A protein surface that mixes exposed aromatic rings with charged side chains poses an awkward problem: a binder has to cover the rings without leaving the neighbouring charges buried and unpaired. The target here, a CSD domain-containing protein from Alphaproteobacteria, offered such a surface.

Target sequence: MTEQSSGISATVKWFNPTKGFGFVTALDTPRDALLHASVLAKQGKRWLPEGTEVEVIIDEGPKGLVVSELLEFQEPQEPDNADADADWIEAEVKFFNFSKGYGFAMIFGADGETEDVFFDSRALAQADLDPPRPGERFLVQLMQRPQGQAAKRIKVA

The starting design was a helical minibinder of 85 residues that could not be placed on the target with confidence.

Starting sequence: SEEEKRRTTKEIINNILLIQITRAIANGDDKLVEELLAKFEEEDKEAAREVIRQTRTLEKKAKGFVIEFLQRDIRELVDFLNYLN

Backbone model:
Amino acid sequence: MTEQSSGISATVKWFNPTKGFGFVTALDTPRDALLHASVLAKQGKRWLPEGTEVEVIIDEGPKGLVVSELLEFQEPQEPDNADADADWIEAEVKFFNFSKGYGFAMIFGADGETEDVFFDSRALAQADLDPPRPGERFLVQLMQRPQGQAAKRIKVA
Amino acid sequence: SEEEKRRTTKEIINNILLIQITRAIANGDDKLVEELLAKFEEEDKEAAREVIRQTRTLEKKAKGFVIEFLQRDIRELVDFLNYLN
């Protein structure tokens, strides 16, 4: 089998699945390279988290550097024995405001009290979920903020 | 049972009204909130008023999240504009 990869190492700077693009940063390039959703789709991915290590081919496009191929990427390591799996909590949607792109869900505490969880369209897009209706359920990972709890990640229940 | 189906249908209708109320609250349209509240059966109005109160509290909490997440979106836009230049 002949060697087919001559890419360079880069790191995902960010990827916005709602807009369908992001950037990678590489030590060997003078500027960030555009990472379009179509390149990710060839690897069966809709998005990659910030900080993901990748091996890419970078070419000069009409507006600047572009990723032409995603050769390899680091699989997420956190869910094996990490608290992340223990942190998936079932939530029930209270509402989602389409025009503003956010909503709230509720989770049940040990004493039967509910807690409100903020979520937005970006978290839904990362989970490949359509905007939900009240009463629908999904799983969330929480992040605590001064203003309350928000959904860091969402997945199908 | 037939009674369970009637209750579920009523719950669906009430949820549709509450979705509309939630949108009205987000838009600051207090007059529409009152018009929509009037469409609830009398036995359901106090529960609907409680949802309205809770939703207004949640909208106040949302301001902080919106500002924080908007700052991230702005940073991403700046990166894209810099790429184009």
């Amino acid at each position: 089998m002949t060697e087919q990869s001559s890419g360079i190492s880069a790191t995902v700077k960010w990827f916005n699945p709602t807009k369908g693009f992001g950037f990678v940063t590489a030590l060997d390039t003078p500027r960030d390279a555009l990472l379009h959703a179509s390149v990710l789709a060839k690897q069966g991915k809709r998005w990659l988290p910030e900080g993901t290590e990748v091996e890419v081919i970078i070419d000069e496009g009409p507006k600047g550097l572009v990723v032409s191929e995603l050769l390899e990427f680091q699989e997420p390591q956190e869910p094996d024995n990490a608290d992340a799996d223990a942190d998936w909590i079932e939530a029930e949607v209270k509402f989602f405001n389409f025009s503003k792109g956010y909503g709230f869900a509720m989770i049940f505490g040990a004493d039967g009290e509910t807690e409100d969880v903020f979520f937005d369209s970006r978290a839904l897009a990362q989970a490949d979920l359509d905007p939900p209706r009240p009463g629908e359920r999904f799983l969330v990972q929480l992040m605590q903020r001064p203003q309350g709890q928000a959904a860091k990640r969402i997945k199908v229940a | 049972s037939e009674e369970e189906k009637r209750r579920t249908t009523k719950e669906i209708i009430n949820n549709i009204l509450l979705i509309q109320i939630t949108r009205a609250i987000a838009n600051g349209d207090d007059k529409l909130v009152e018009e929509l509240l009037a469409k609830f059966e009398e036995e359901d109005k106090e529960a609907a008023r409680e949802v309205i109160r809770q939703t207004r509290t949640l909208e106040k909490k949302a301001k902080g999240f919106v500002i924080e997440f908007l700052q991230r979106d702005i940073r991403e836009l700046v990166d894209f504009l810099n790429y184009l230049n």

Every structure and outcome below was computed, and none was measured. Each mutant was compared with the parent sequence, meaning the best design up to that point.

## Mutant 1: E59->R and R72->M

With E59->R in a binder loop and R72->M in helix 4, the design was predicted to bind worse. Neither parent nor mutant had a reliable pose, so no contacts could explain the decline. Both swaps were dropped.

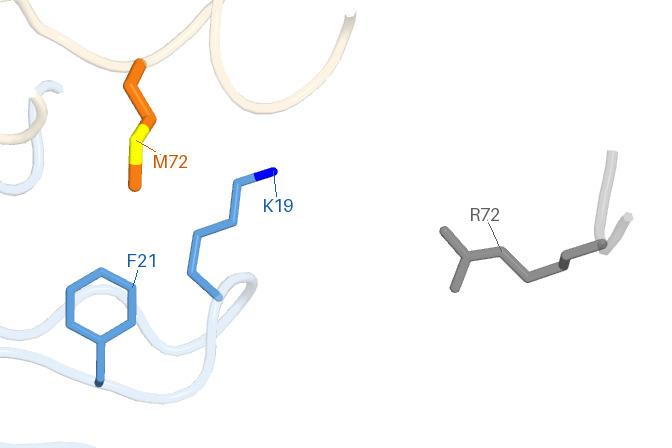
R72->M near target K19 and F21, with the parent laid onto the mutant's pose (old side chain gray, new one orange, target residues blue). In every panel, a dashed line is a polar contact in that particular model; the text goes by what most predictions agree on, which may be fewer bonds.

## Mutant 2: N15->D and K61->R

Predicted binding with N15->D in helix 1 and K61->R in helix 4 improved, and a defined pose emerged. Binder R61 lay against target F104 and hydrogen-bonded to the backbone of target D116 and Q147, while binder D15 made no lasting contact. Arginine's flat guanidinium group can both cover a ring and donate hydrogen bonds, which may have helped, although neither swap was tested alone. Both were carried forward.

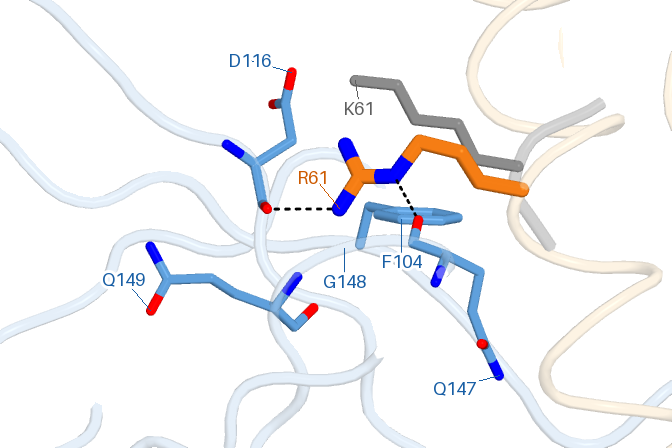
K61->R with target F104, D116, Q147, G148 and Q149.

## Mutant 3: F65->Y and E68->L

Applied together in helix 4, F65->Y and E68->L were predicted to be strongly detrimental to binding. In the parent, binder F65 nestled among target F118, R145, Q147, G148 and A150, and binder E68 formed a salt bridge with R145 and a hydrogen bond with Q147. A leucine side chain can make neither polar contact, which may be part of why the mutant had no dependable pose.

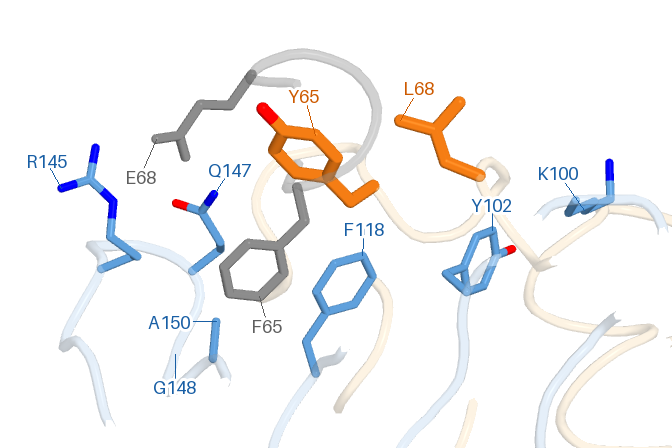
F65->Y and E68->L laid onto the parent's pose, near target F118, R145 and Q147.

## Mutant 4: F65->Y

Against the parent sequence, F65->Y alone was computed to bind more weakly. The placement became uncertain, perhaps because the added hydroxyl made the rigid ring too long for its niche beside target F118 and A150. The decline was smaller than in mutant 3, suggesting that E68->L had added a cost there.

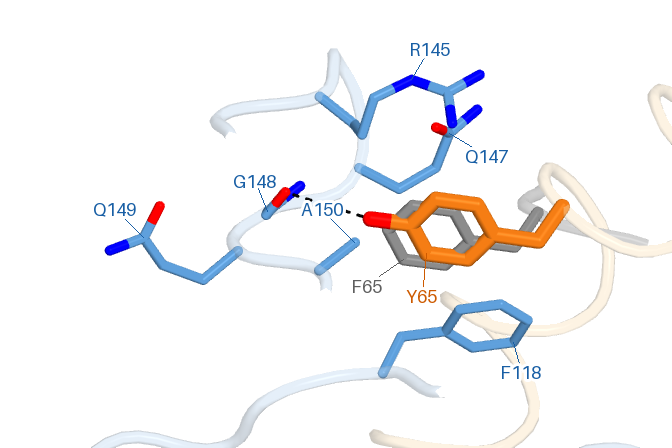
F65->Y among target F118, R145 and Q147 to A150.

## Mutant 5: F69->H

For F69->H, a turn further along helix 4, modelled binding was worse. Binder F69 had rested on target F118, D120 and M143, whereas the mutant could not be positioned reliably. The smaller, more polar histidine was probably a poorer partner for the phenylalanine and methionine.

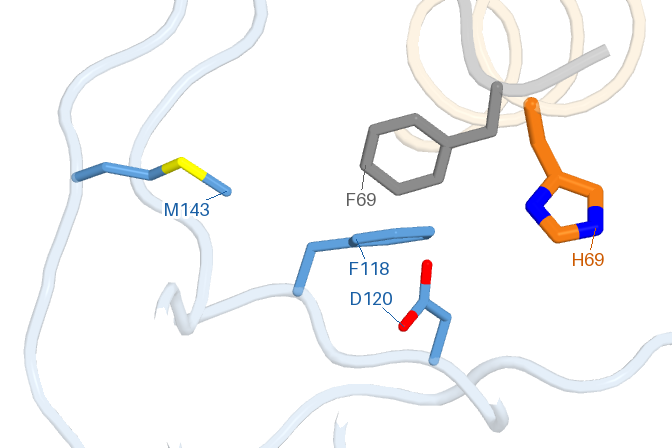
F69->H with target F118, D120 and M143.

## Mutant 6: R61->Q and E76->W

Predicted binding with R61->Q and E76->W, both in helix 4, worsened sharply, and no clear pose remained. Binder E76 had lain against target W14, hydrogen-bonded to target N16 and paired with target R122. Tryptophan replaced that charge with bulk, while glutamine removed the guanidinium beside target F104. The damage could not be divided between the swaps.

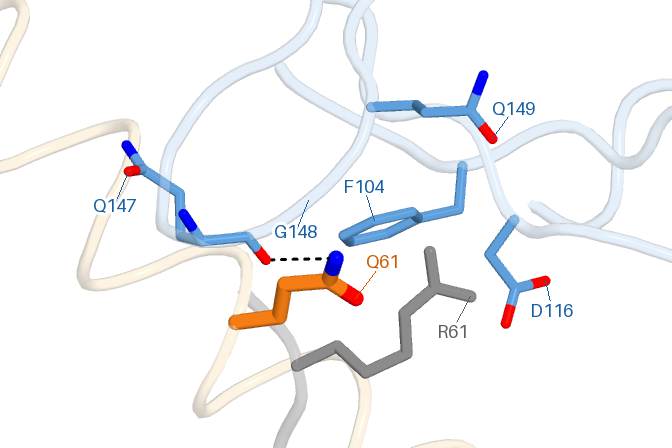
R61->Q with target F104, D116 and Q147 to Q149.

## Mutant 7: E76->V

On its own, E76->V was predicted to be detrimental to binding. The mutant's pose was unresolved, but valine could not have kept the hydrogen bond to target N16 or the salt bridge to target R122. A hydrophobic side chain near target W14 apparently did not make up for them.

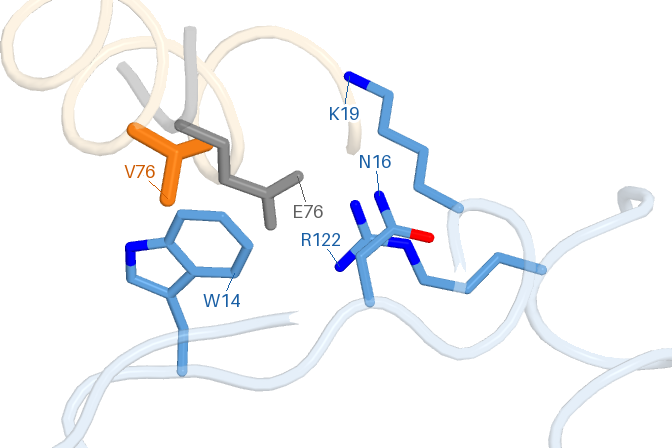
E76->V laid onto the parent's pose, with target W14, N16, K19 and R122.

## Mutant 8: R61->L and E68->H

Compared with the parent sequence, the mutant carrying R61->L and E68->H was expected to bind more weakly. Leucine could not reproduce the arginine's hydrogen bonds to the target backbone, and histidine lacked the negative charge that had paired with target R145. Either loss could have accounted for the poorly defined complex.

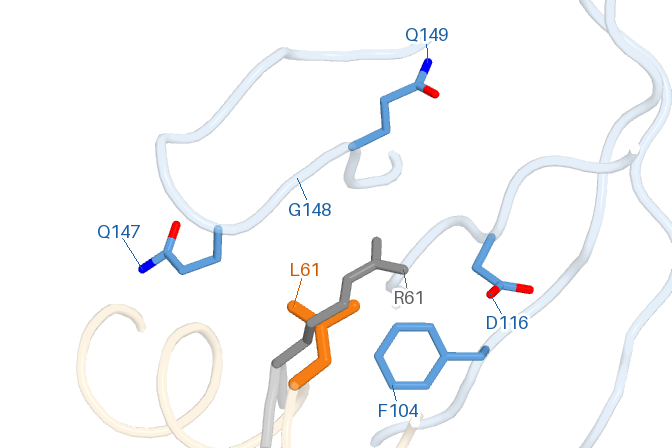
R61->L beside target F104, D116 and Q147 to Q149.

## Mutant 9: E76->D

For E76->D, the computed interface was weaker, and the pose was uncertain. Aspartate kept the charge but was one methylene shorter. Together with the valine result, this suggested that the site by target W14, N16 and R122 called for glutamate's reach as well as its carboxylate.

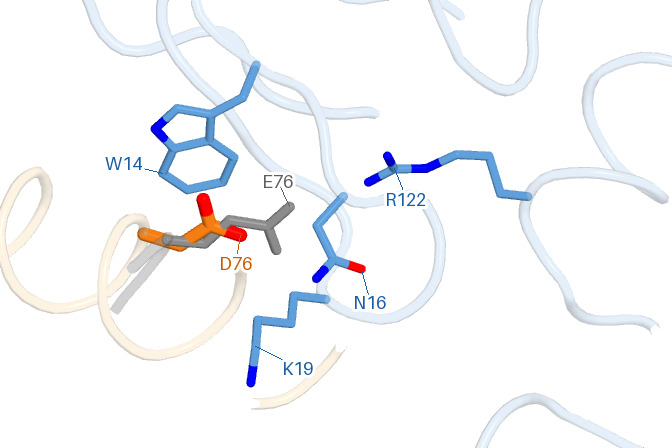
E76->D with target W14, N16, K19 and R122.

## Mutant 10: I19->V and E76->V

Modelled binding with I19->V and E76->V worsened, leaving no trustworthy placement. Binder I19, in helix 1, had made no consistent contact with the target. Trimming it did not rescue E76->V, whose lost polar contacts remained the simplest explanation.

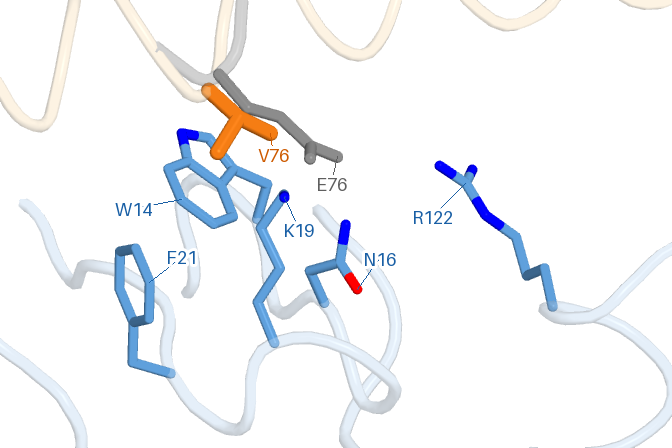
E76->V near target W14, N16, K19, F21 and R122.

## Mutant 11: F65->K and Y83->F

Together, F65->K and Y83->F were predicted to be highly detrimental to binding. Binder Y83, near the end of helix 4, had fitted against target F23, L34 and K63 to L65, hydrogen-bonding to the backbone of G64 and L65. Phenylalanine lacked the hydroxyl for such bonds, and lysine at binder position 65 would have brought a positive charge near target R145. Either change may have unsettled the pose, which was no longer defined.

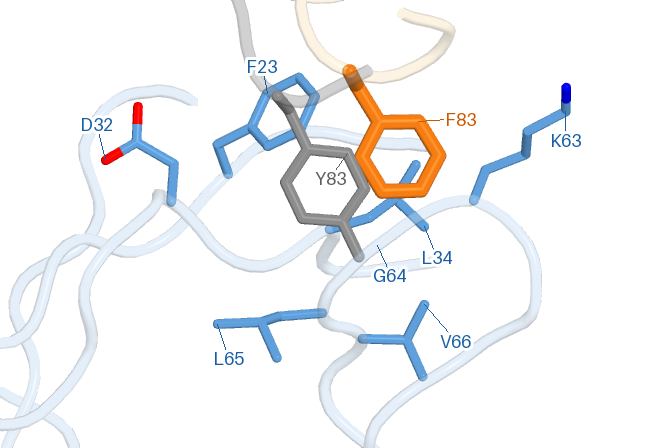
Y83->F with target F23, D32, L34 and K63 to V66.

## Mutant 12: A26->K and R61->K

Relative to the parent sequence, A26->K with R61->K gave weaker predicted binding and an ambiguous pose. Binder A26, in helix 1, had touched target K100, where a lysine risked crowding and repulsion. The other swap undid the arginine gained in mutant 2, but again did not isolate its contribution.

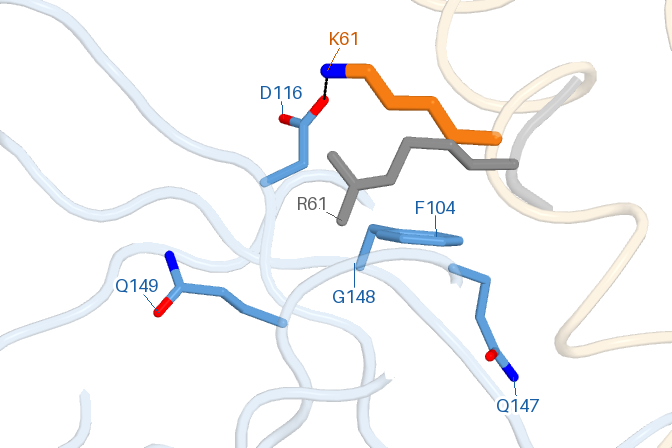
R61->K near target F104, D116 and Q147 to Q149.

## Mutant 13: R72->E and D79->E

With R72->E and D79->E in helix 4, the design was predicted to bind about as well as before. Binder R72 had paired with target D120 while sitting close to the like charge of target R122; E72 paired with R122 instead. Binder E79 kept the aspartate's salt bridge to target K13 and hydrogen bond to target W14, but approached the negative target D32.

Elsewhere, binder D73 gained a salt bridge to target K19, and binder F80 lost contact with target F23. Gains and losses plausibly cancelled, and the parent sequence was retained.

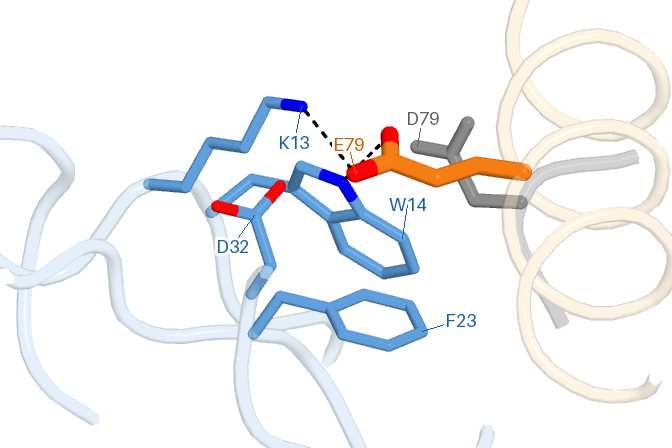
D79->E with target K13, W14, F23 and D32.

## Mutant 14: F65->E

Predicted binding with F65->E improved greatly. Like the phenylalanine, binder E65 lay against target F118, Q147 and G148, but it also reached target F104, formed a salt bridge with target R145 and made a backbone-to-backbone hydrogen bond with Q147. Glutamate seemed to supply both packing and a countercharge for the arginine.

The pose also shifted. Binder E4 and D15 gained salt bridges to target K63 and K100, respectively, and binder Q54 settled against target F95. Binder T22, A26 and E59 lost their respective contacts with target F95, K100 and Y102. Some of the gain may therefore have come from the rearrangement. This mutant became the parent sequence.

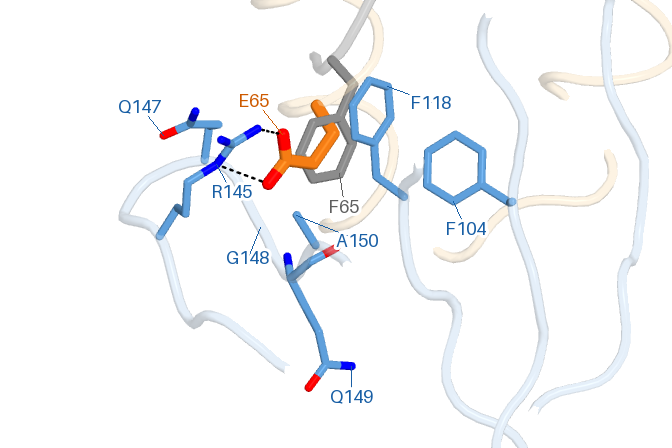
F65->E among target F104, F118, R145 and Q147 to A150.

## Mutant 15: Q54->K and D73->S

Applied to the new parent, Q54->K in helix 3 and D73->S in helix 4 were predicted to be very detrimental to binding. Binder Q54 had contacted target F95 and hydrogen-bonded to target N97, whereas lysine found no stable partner. Binder D73 had formed a salt bridge with target K19, which serine only grazed. Binder E59 and A62 also let go of target D116, so the cost may have been spread across the interface.

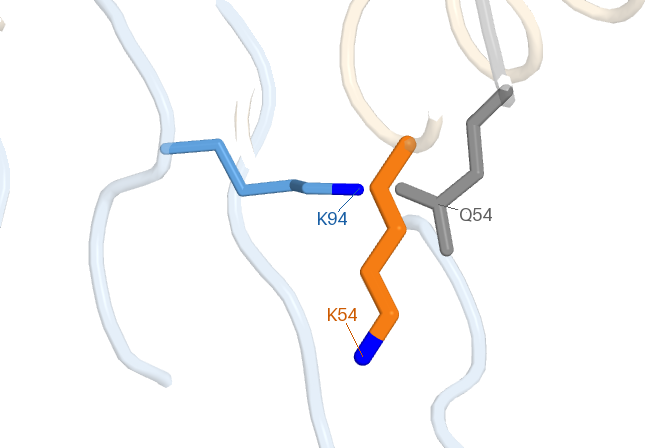
Q54->K near target K94, with the parent laid onto the mutant's pose.

## Mutant 16: Y83->F and L84->E

Against the parent sequence, Y83->F with L84->E was computed to bind far more weakly, and no convincing pose was found. Binder L84 had only brushed target K63, while binder Y83 had hydrogen-bonded to the backbone of target G64 and L65. A second large decline involving Y83->F pointed toward the hydroxyl, although that swap was never made alone.

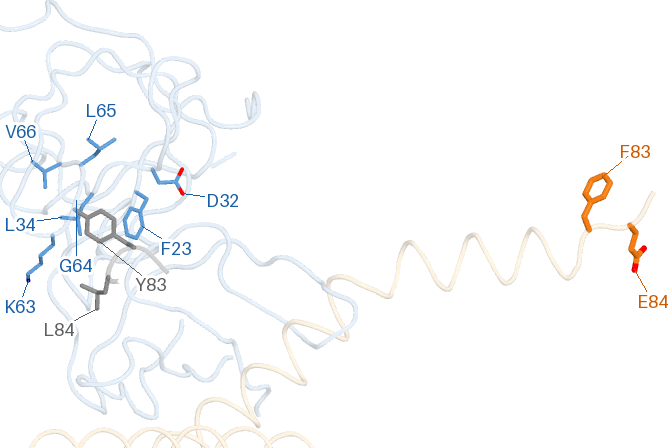
Y83->F and L84->E laid onto the parent's pose, near target F23, L34 and K63 to V66.

## Mutant 17: V66->I

For V66->I in helix 4, modelled binding was essentially unchanged. Both side chains sat against target Y102 and F104, which apparently had room for the extra carbon. New contacts from binder F69 to target D120 and binder L70 to target K100 brought no clear benefit, and the swap was not kept.

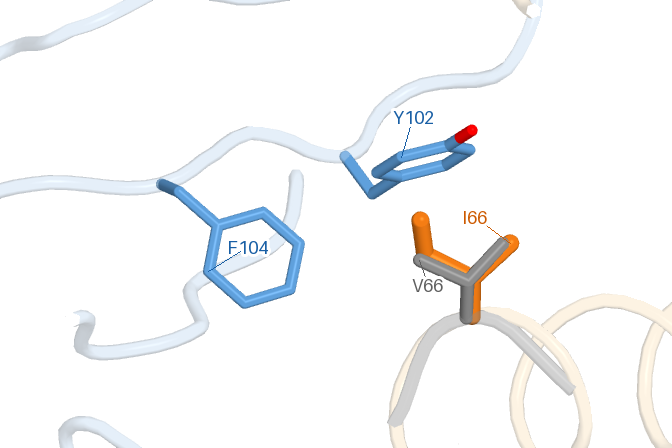
V66->I with target Y102 and F104.

## Mutant 18: R61->P and E65->F

Predicted binding with R61->P and E65->F held roughly level. In the shifted pose, binder R61 had only skimmed the target, and proline now rested on target Q147. Binder F65 gave up the salt bridge but packed broadly across target F104, F118, R145 and Q147 to A150. Binder A62 gained a backbone hydrogen bond to Q147, while it and binder E59 lost contact with target D116.

Reversing mutant 14 should have been costly on its own, so proline appeared to compensate. Neither swap was adopted.

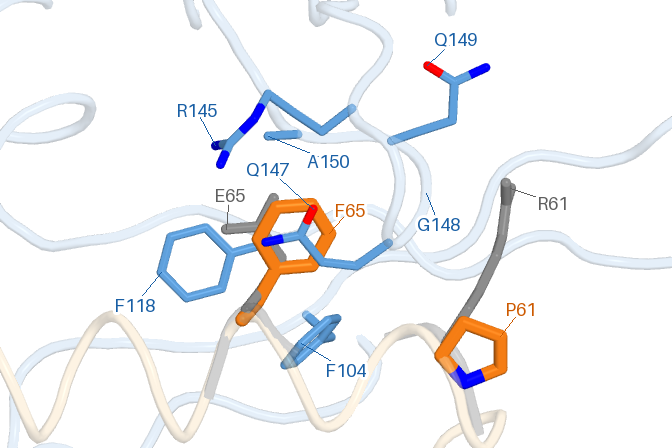
E65->F and R61->P with target F104, F118, R145 and Q147 to A150.

## The resulting design

The best design was mutant 14, which carried N15->D, K61->R and F65->E. It had a confidently modelled interface and was predicted to bind far better than the start.

Final sequence: SEEEKRRTTKEIINDILLIQITRAIANGDDKLVEELLAKFEEEDKEAAREVIRQTRTLEKRAKGEVIEFLQRDIRELVDFLNYLN

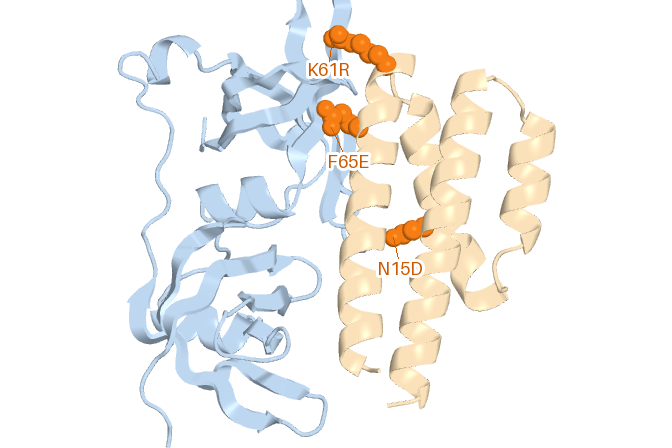
The whole final complex, with the target pale blue, the binder pale orange and the side chains changed by N15->D, K61->R and F65->E as orange spheres.

## What the target wanted

The predictions favored a binder whose helix 4 covered the target's aromatic residues while offering acids to its basic ones. Hydrophobic binder V66 and F69 lay on the patch formed by target Y102, F104 and F118, and binder F80 and Y83 covered target F23 and L34. Binder E4, E11, D15, D73 and D79 paired with target lysines, though none was tested alone. Binder Q54, L58 and E59 extended the interface over target F95, N97 and D116.

The clearest predicted preferences in the binder were for glutamate at 65, opposite target R145, phenylalanine over histidine at 69, and glutamate over aspartate or valine at 76. Phenylalanine at 65 did about as well when accompanied by proline at 61. Paired swaps gave less direct support for keeping the hydroxyl of Y83, the amide of Q54 and the acids at 68 and 73. Isoleucine at 66 was tolerated, as were glutamates introduced together at 72 and 79. The predictions argued against tyrosine at 65 and, less certainly, against placing lysine opposite the target's positive charges.